# Reading a thioesterase surface, one side chain at a time

The target is a PaaI family thioesterase from a Dehalococcoidia bacterium, and the binder is a small protein of 87 residues.

Target sequence: MPKPFPHDTPQPETFVGRLGIRVTGKGEGFARCELEVEPWFLNHRGGVVHGGVIFSLVDTGTAAAVHTVMDPDEVCSTIELTLTYLRAVRSGQLVCESRVLRRGNRVVFLEAEVFNDGELVAKGLGTYYVTRGKGPKAPEAP

Starting binder sequence: GRTKLIELKMNKKEALELAEKLVEAYKEEVKEEDEDDEASVVEKIIPLDDDDVMYFIKVQAVKSPKQLQINIVVDKNDDAEVFILEN

Predicted structure:
């Protein structure tokens, strides 16, 4: 059975959907995300993809990987996600491969690699906190 | 390169002392590889649920992508779980 996490079905009303990020593979501590570079991703000068786009791909990929090692009643939140940009990106396809390095009792460590047409362009290291959240109710903002 | 991860258990005092030694040793390693390089250190204390506390320490070389990260999760009994990540 396909996993409940969306693979090739973007949600067009969401941030991820509008960017075009797709989760194309996942399992046992691993997730693969893909993104086609579009002209509107480019920074205001210099013709380079905005770093925030690459970070969003990594954020999506690491979250997807964390979910593969969580129980159904657990929730997670990011403690830290650090991305080191190694090469500028201008066009083509971006692929993020994320994997769980270790799951402790309440902490998950992840590594991510971002490839642009097969070339490594960024590396990420993420730390997530996992706890048993209860109920769908969230505090309402004033 | 894969990130190497080591997990250890000890008490809070031992964990903080180990972290200090690892940070100093890593700073020297950065200089041994390039005498003109140097390391920056970021330290944070992050409260967690159930009165647990995480100490987050990152040592980043300025001229290279080398980095060391240490996470210490301390519980209410001062028992610590230490995670050491090296790039």
């Amino acid at each position: 059975m396909p996993k409940p996490f969306p693979h090739d079905t973007p949600q067009p009303e969401t941030f991820v959907g509008r960017l075009g990020i797709r989760v194309t593979g996942k399992g046992e501590g691993f997730a693969r995300c893909e993104l086609e570079v579009e002209p509107w991703f480019l920074n205001h000068r210099g013709g380079v993809v905005h770093g925030g786009v690459i970070f969003s791909l990594v954020d999506t990929g690491t979250a997807a990987a964390v979910h593969t090692v969580m129980d159904p009643d657990e929730v997670c939140s990011t403690i830290e996600l650090t991305l080191t940009y190694l090469r500028a990106v201008r066009s083509g396809q971006l692929v993020c491969e994320s994997r769980v390095l270790r799951r402790g009792n309440r902490v998950v460590f992840l590594e991510a690699e971002v490839f642009n047409d097969g070339e490594l362009v960024a590396k990420g290291l993420g730390t997530y906190y996992v706890t048993r959240g209860k109920g769908p109710k969230a505090p309402e903002a004033p | 390169g894969r990130t190497k991860l080591i997990e250890l258990k000890m008490n809070k005092k031992e964990a903080l002392e180990l972290a200090e030694k690892l940070v100093e040793a890593y700073k020297e390693e950065v200089k041994e590889e390039d005498e003109d390089d140097e390391a920056s250190v970021v330290e944070k204390i992050i409260p967690l649920d159930d009165d647990d506390v995480m100490y987050f320490i990152k040592v980043q070389a300025v001229k290279s992508p080398k980095q060391l990260q240490i996470n210490i999760v301390v519980d209410k009994n001062d028992d610590a779980e230490v995670f050491i990540l090296e790039n």

The structures here are predicted, and every verdict on binding is computed from those predicted interfaces; nothing has been measured.

## The site

The binder meets a patch of target strands and the loops beside them. Its middle is greasy, with the target's Leu101, Phe109 and Leu125, and Ile79 and Val107 close by. Around these sit polar and charged residues: Arg102, Arg106, Glu80, Glu111, Glu113 and Lys123, plus Thr82, Thr84, Thr127 and the ring of Tyr129.

The starting binder covers the patch mostly with its own strands. Its Leu5, Phe83 and Leu85 lie against target Phe109, and its Met54 covers target Ile79 and Val107. Its Glu7 pairs with target Arg102, while Asp50 and Asp52 pair with target Arg106. Near the chain start, binder Thr3 hydrogen-bonds to target Glu111.

Each variant below is built on the reference, meaning the best design so far. All edits are in the binder.

## Strand 1, strand 3 and the acidic loop

What if two hydrophobic residues, Leu5 on strand 1 and Phe56 on strand 3, both become methionine, as p.Leu5Met + p.Phe56Met? Predicted affinity decreases, and the starting design stays the reference. There, Leu5 lies against target Arg102 and Phe109, and Phe56 against target Glu80. The variant's placement on the target is too uncertain to read new contacts, so neither edit can be singled out.

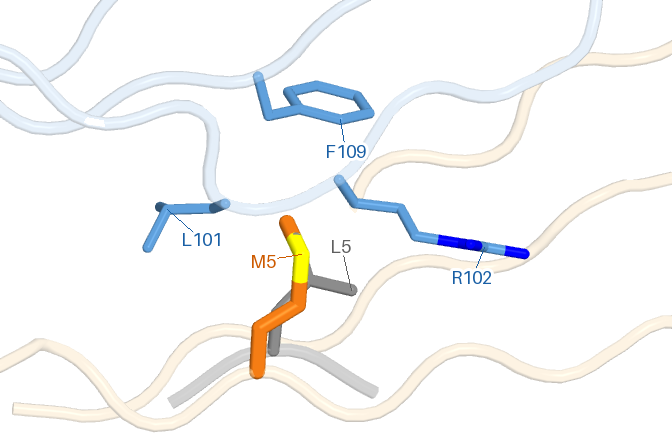
p.Leu5Met near target Leu101, Arg102 and Phe109, with the old side chain in gray, the new one in orange and the target's residues in blue. Only one of the repeated predictions is pictured each time, with dashes for its possible hydrogen bonds; the description keeps to bonds found in a majority of the models.

Does one extra carbon matter in the loop after strand 2, where p.Asp50Glu keeps the negative charge? Predicted affinity stays about level, and the reference is kept. Asp50 pairs with target Arg106, whereas Glu50 holds no lasting contact with the target. Binder Asp52 also pairs with Arg106 in the reference, which may be why the loss costs so little.

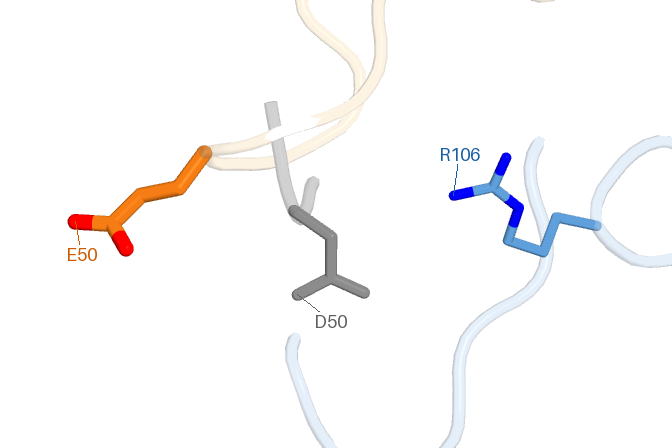
p.Asp50Glu beside target Arg106.

What if the same loop position takes a large aromatic ring instead, as p.Asp50Trp? The modelled interface deteriorates, so Asp50 remains. The edit removes the acid that pairs with target Arg106, and the model finds no dependable placement for the variant. Exchanging a small charged group for a bulky, uncharged one probably suits this loop poorly, though the contacts cannot show how.

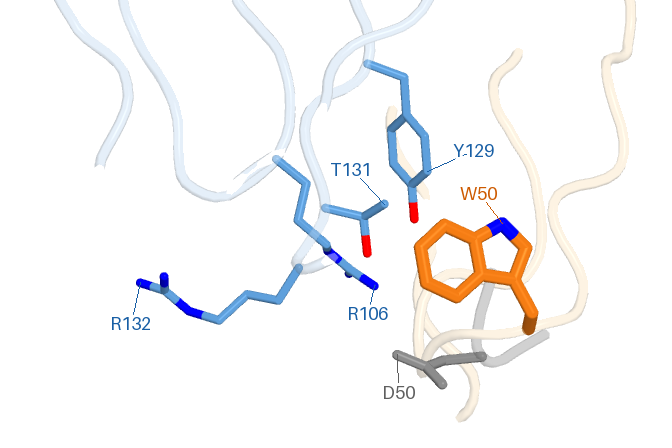
p.Asp50Trp laid onto the earlier design's pose, near target Arg106, Tyr129, Thr131 and Arg132.

## Strand 5 and the end of strand 2

Can the greasy middle take a larger side chain on strand 5, through p.Leu85Phe? Predicted affinity is lower, and the reference does not change. Leu85 sits against target Phe109 and Leu125, but the variant's pose is too doubtful to say what Phe85 touches. Both residues are hydrophobic, so the added size of the ring is the likelier problem.

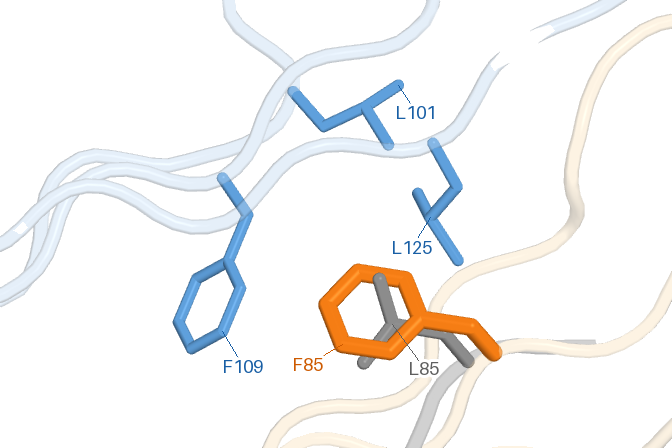
p.Leu85Phe facing target Leu101, Phe109 and Leu125.

How does strand 2 respond to a longer acid near target Tyr129, in p.Asp49Glu? Predicted affinity barely moves, and the starting design is still the reference. Asp49 hydrogen-bonds to Tyr129 through its backbone and also lies against it. Glu49 keeps both contacts and reaches target Thr131 as well. With the charge and the main contacts preserved, a level result is unsurprising.

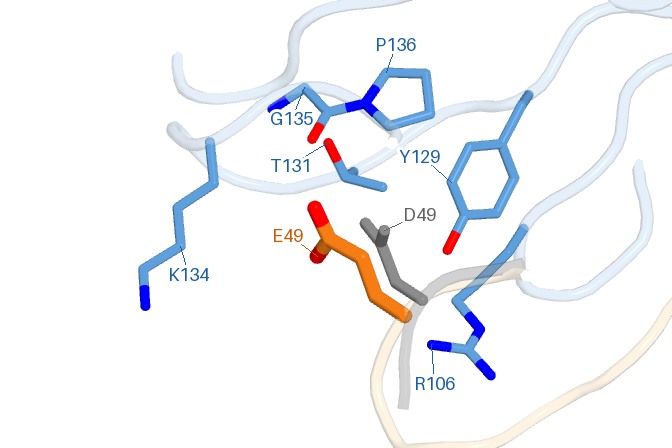
p.Asp49Glu near target Arg106, Tyr129, Thr131, Lys134, Gly135 and Pro136.

## Strand 1, strand 4 and strand 3

Would a much bigger hydrophobic residue fill strand 1 better, as in p.Leu5Trp? The modelled interface deteriorates, and Leu5 is retained. Trp5 still covers target Arg102 but loses target Phe109. Elsewhere, binder Thr3 now meets target Leu125 and binder Phe83 meets Arg102, without rescuing the result. Tryptophan's bulk may be more than this spot can hold.

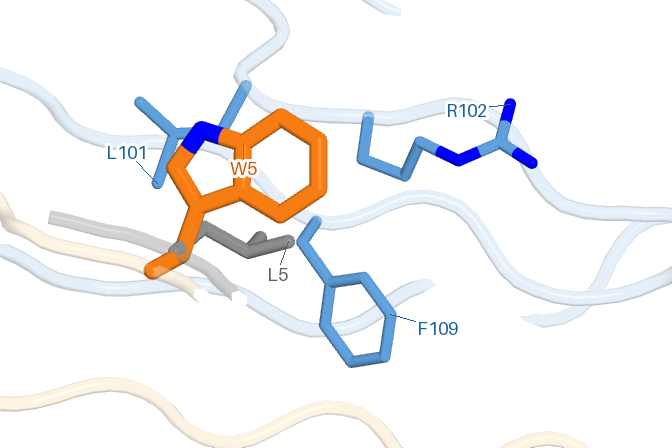
p.Leu5Trp near target Leu101, Arg102 and Phe109.

What happens on strand 4 when a polar side chain becomes a greasy one, through p.Gln67Ile? Predicted affinity increases, and this variant becomes the new reference. Gln67 has no lasting contact with the target, while Ile67 lightly brushes target Thr82, Thr84 and Leu125. Binder Asp49 also gains a hydrogen bond to target Tyr129. A nonpolar side chain plausibly suits the edge of the greasy patch better than an amide, although the new contacts are light.

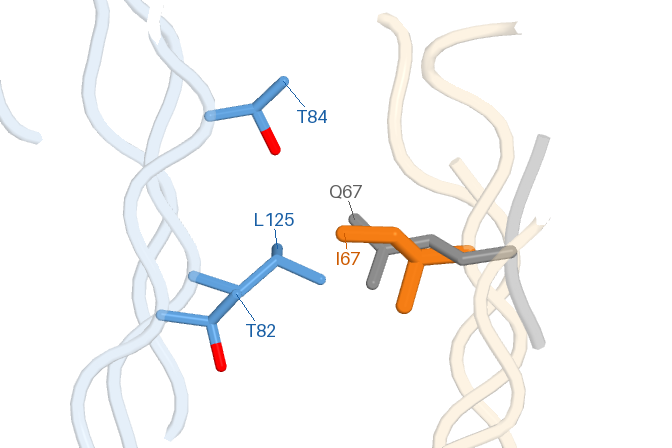
p.Gln67Ile near target Thr82, Thr84 and Leu125.

With Ile67 in place, what does p.Phe56Met do alone on strand 3? Predicted affinity decreases, so Phe56 stays. Met56 still lies against target Glu80 and adds target Thr127. Other contacts shift, however: binder Leu5 and Leu85 both leave target Phe109, and Gln69 drops its hydrogen bond to Thr127. New contacts from binder Thr3, Phe83 and Asn87 do not make up for this. The loss of the aromatic ring is a reasonable suspect, since the contacts at position 56 itself survive.

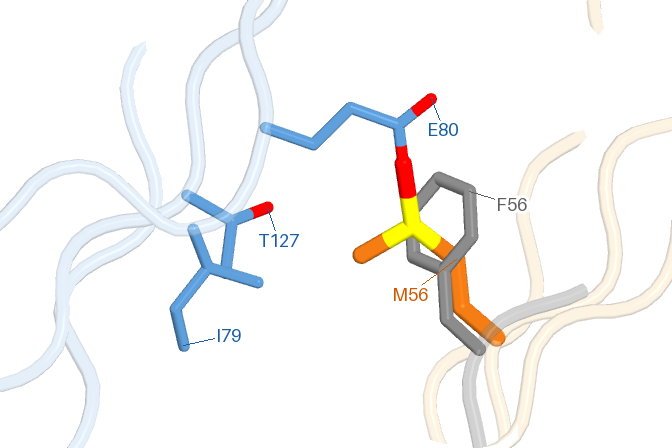
p.Phe56Met near target Ile79, Glu80 and Thr127.

## The arginine neighbourhoods

How much does the acid on strand 3 matter if p.Asp52Gly removes its side chain altogether? Predicted affinity is nearly unchanged, and the Ile67 design remains the reference. Asp52 pairs with target Arg106 and lies against it; Gly52 does neither. Binder Asp50 takes up a salt bridge with Arg106, and Asp51 forms one with target Lys137, while Asp49 loses its backbone hydrogen bond to target Tyr129. Neighbouring acids seem able to stand in for the missing charge.

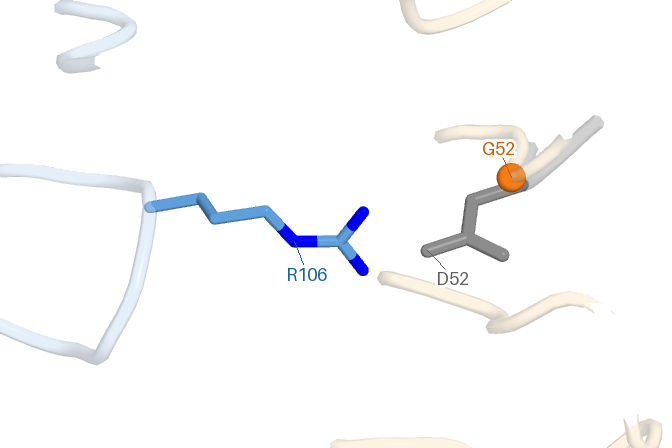
p.Asp52Gly beside target Arg106.

What if strand 1 swaps its charge while strand 3 loses its aromatic ring, in p.Glu7Lys + p.Phe56Met? Predicted affinity falls sharply, and both edits are dropped. In the reference, Glu7 pairs with target Arg102. Lysine would put two positive charges near each other, which is likely to be unfavorable. The variant has no trustworthy pose, though, and p.Phe56Met already lowers predicted affinity alone, so the blame cannot be divided.

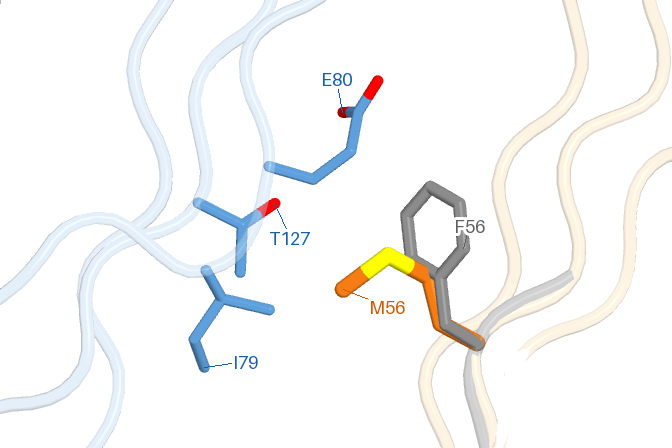
p.Phe56Met from the paired variant, laid onto the earlier design's pose near target Ile79, Glu80 and Thr127.

Can the chain start and strand 5 change together, as p.Gly1Ser + p.Phe83Ile? The modelled interface improves, and the pair joins Ile67 in the new reference. Ser1 lightly meets target Glu111, Glu113 and Lys123, where Gly1 grazed only Glu111. Ile83 keeps target Phe109 and adds Arg102. Nearby, binder Glu81 forms a salt bridge with Arg102 and Glu7 now lies against it, while Leu5 leaves Phe109. The slimmer Ile83 may leave more room around Arg102, but the gain belongs to the pair.

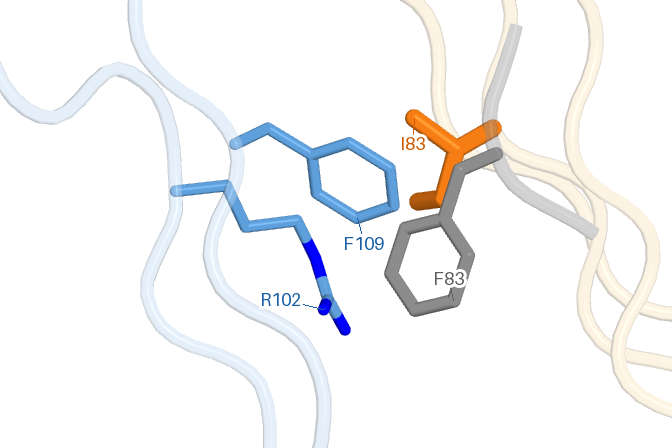
p.Phe83Ile near target Arg102 and Phe109.

## The Pro65 loop and Asp49

Is the rigid proline before strand 4 needed, or will p.Pro65Gly do? Predicted affinity holds about steady, and the reference is unchanged. Pro65 rests against target Leu86; Gly65 gives that up and only grazes target Thr84. Binder Gln60 gains a hydrogen bond to Thr84, while Ile83 loses its contact with Arg102. This looks like a modest exchange at the edge of the interface.

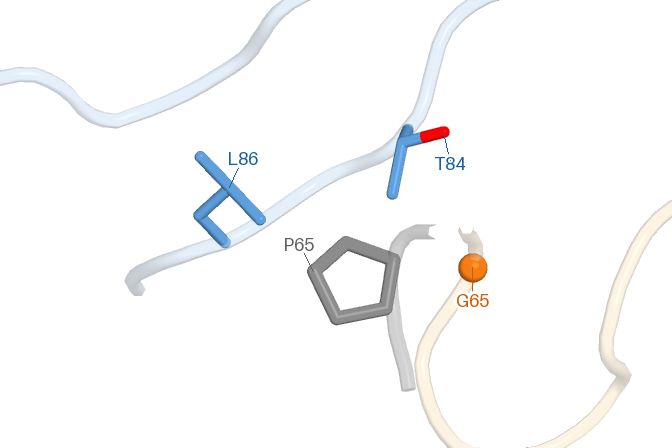
p.Pro65Gly near target Thr84 and Leu86.

In this newer reference, what does lengthening the acid by p.Asp49Glu do? Predicted affinity is lower this time, and Asp49 stays. It now hydrogen-bonds to target Tyr129 through its side chain and lies against that ring, with backbone hydrogen bonds to target Arg106 and Tyr129. Glu49 keeps only the backbone bonds. The shorter acid appears to fit the current arrangement better, even though the same edit was neutral in the starting design.

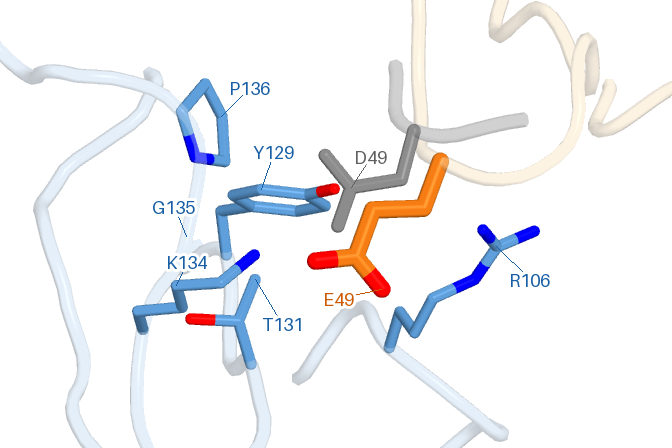
p.Asp49Glu in the newer design, near target Arg106, Tyr129, Thr131, Lys134, Gly135 and Pro136.

If length is a concern, could a short, uncharged residue serve, as p.Asp49Thr? The modelled interface deteriorates, and the reference stands. Thr49 keeps its hydrogen bonds and contact with target Tyr129 but loses the backbone hydrogen bond to target Arg106. Binder Ile83 also moves off target Arg102. Losing a negative charge near Arg106 may contribute, but charge is not the whole story, because Glu49 keeps it and fares worse too.

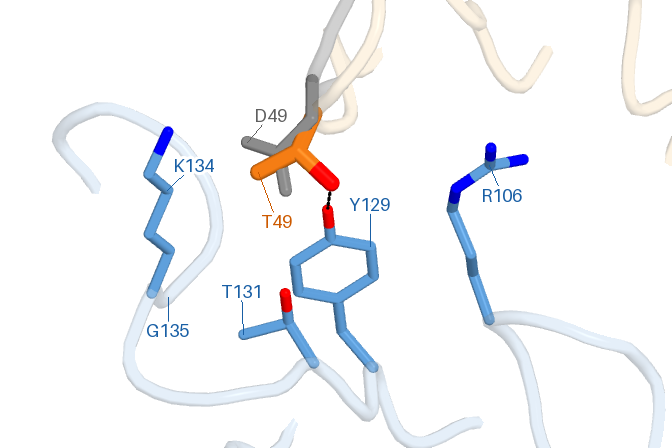
p.Asp49Thr near target Arg106, Tyr129, Thr131, Lys134 and Gly135.

## Position 52 and position 5

What if strand 3 offers target Arg106 an aromatic ring instead of an acid, through p.Asp52Phe? Predicted affinity increases, and Phe52 is carried forward. The salt bridge from position 52 disappears, yet Phe52 still lies against Arg106. Binder Asp49 and Asp51 now form salt bridges with that arginine, although Asp49 loses its backbone hydrogen bonds to the target and Ile83 its contact with Arg102. One plausible reading is that the ring covers Arg106 while neighbouring acids answer its charge.

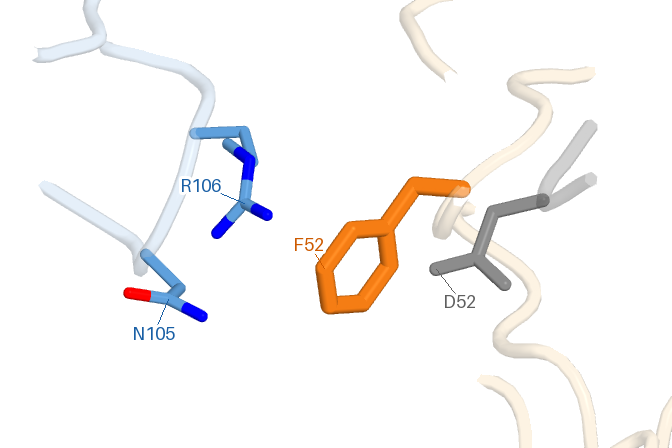
p.Asp52Phe near target Asn105 and Arg106.

Does the exact shape of a similar-sized aliphatic residue matter on strand 1, in p.Leu5Ile? Predicted affinity is about the same, so the Phe52 design remains the reference. Leu5 lies against target Leu101 here, and Ile5 does likewise. Binder Ser1 gains a hydrogen bond to target Glu113, and Met54 reaches target Phe109, with no clear benefit. Two hydrophobic residues of equal size seem interchangeable at this spot.

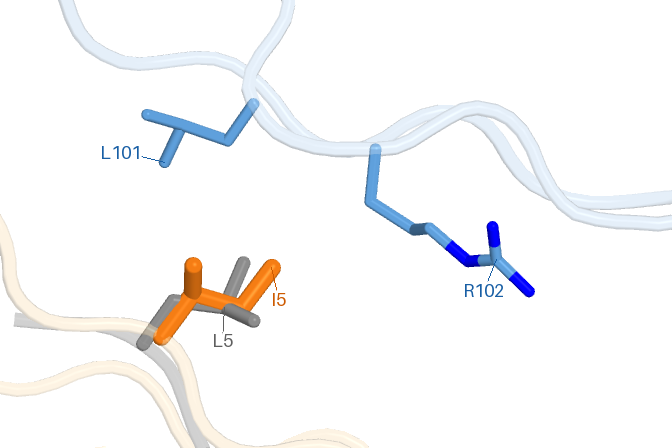
p.Leu5Ile near target Leu101 and Arg102.

## The loop edge, strand 5 and strand 2

With Phe52 present, does p.Pro65Gly behave differently in its loop? Predicted affinity again shows little change, and Pro65 is kept. The contact with target Leu86 gives way to a faint touch on target Thr84 and Lys123. At the chain start, binder Ser1 and Arg2 gain hydrogen bonds to target Glu111, Arg2 through its backbone, and Arg2 also meets Glu113. Those additions may offset the lost hydrophobic contact.

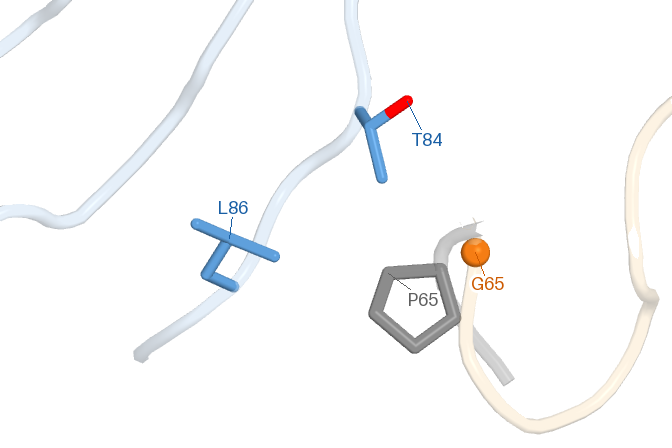
p.Pro65Gly in the Phe52 design, near target Thr84 and Leu86.

Is there now room for a ring on strand 5, with p.Leu85Phe? Predicted affinity drops steeply, and the reference keeps Leu85. Phe85 lies against target Phe109, as leucine does, and adds Leu101. Binder Phe52 also gains target Asn105, but Gln69 loses its hydrogen bond to target Thr127. More hydrophobic contact does not mean a better interface here; the larger ring may disturb its surroundings.

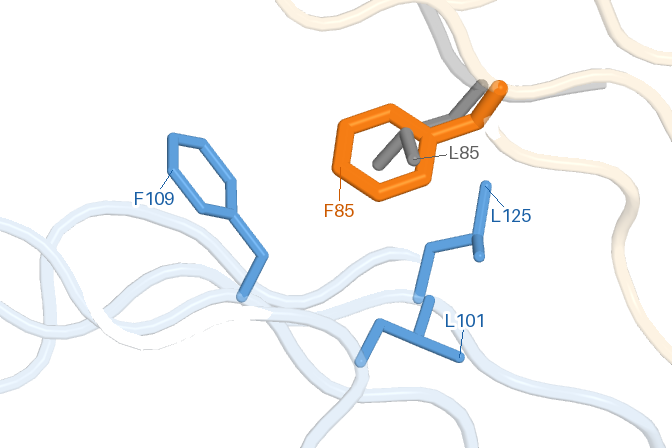
p.Leu85Phe in the Phe52 design, near target Leu101, Phe109 and Leu125.

Can strand 2 carry a long, positive side chain beside target Tyr129, as p.Leu48Arg? The modelled interface deteriorates, and the edit is not adopted. Arg48 still lies against Tyr129, as Leu48 does. Binder Ile46 gains target Ile79, and Phe52 gains target Val107 and Tyr129. The contacts alone would not predict a loss, but adding positive charge near target Arg106 is a likely drawback.

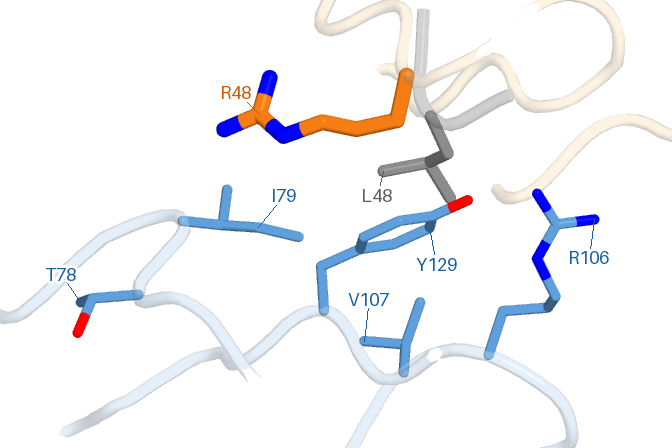
p.Leu48Arg near target Thr78, Ile79, Arg106, Val107 and Tyr129.

## The design that stands

The best design is therefore the one carrying p.Gly1Ser + p.Asp52Phe + p.Gln67Ile + p.Phe83Ile. Its predicted affinity is far higher than the starting design's, and the model places it on the target with confidence.

Final binder sequence: SRTKLIELKMNKKEALELAEKLVEAYKEEVKEEDEDDEASVVEKIIPLDDDFVMYFIKVQAVKSPKILQINIVVDKNDDAEVIILEN

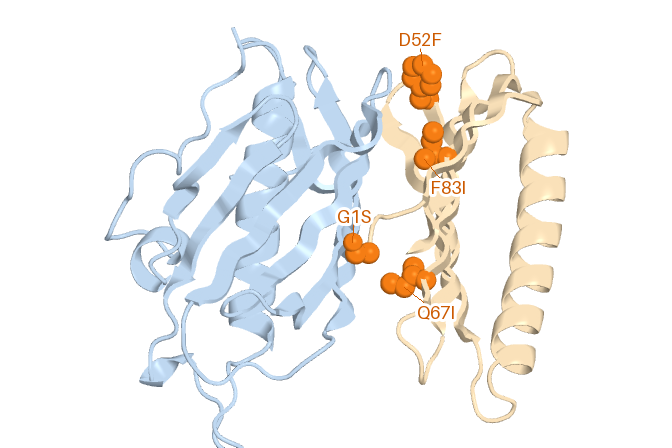
The whole final complex, with the target in pale blue, the binder in pale orange and the side chains that differ from the start as orange spheres.

## What this target wants from a binder

The predictions favor a fitted hydrophobic centre. Against target Leu101 and Phe109, position 5 accepts leucine or isoleucine about equally, while tryptophan lowers predicted affinity. Position 85 favors leucine; phenylalanine does worse in both designs where it is tried. Isoleucine at 83 belongs to an improved pair, so its own share is unknown. At 67, isoleucine alone brings a gain, which favors a nonpolar side chain over glutamine there.

Position 56 favors phenylalanine over methionine, the only alternative tried. Beside target Tyr129, position 48 favors leucine over arginine.

The target's arginines call for acids, but not at every nearby position. For Arg106, the final model uses binder Asp49 and Asp51, with Phe52 lying against the same residue. Aspartate is the safest choice at 49: glutamate is neutral in one design and worse in another, and threonine is worse. Position 50 tolerates glutamate but not tryptophan, and position 52 tolerates glycine but does best with phenylalanine. For Arg102, Glu7 and Glu81 supply the negative charge. Reversing the charge at 7 looks risky, though it was tried only alongside p.Phe56Met.

At the edges, glycine can replace Pro65 with little predicted effect. Thr3, Lys58 and Gln69 hold polar contacts in the final model, with target Glu111, with Glu80 and Thr82, and with Thr127 respectively. None of them was varied, so keeping them is a cautious choice, not a tested rule.

Above all, the predictions advise against oversized rings in the greasy centre and extra positive charge near the arginines. They also caution against judging an edit only by the contacts it adds.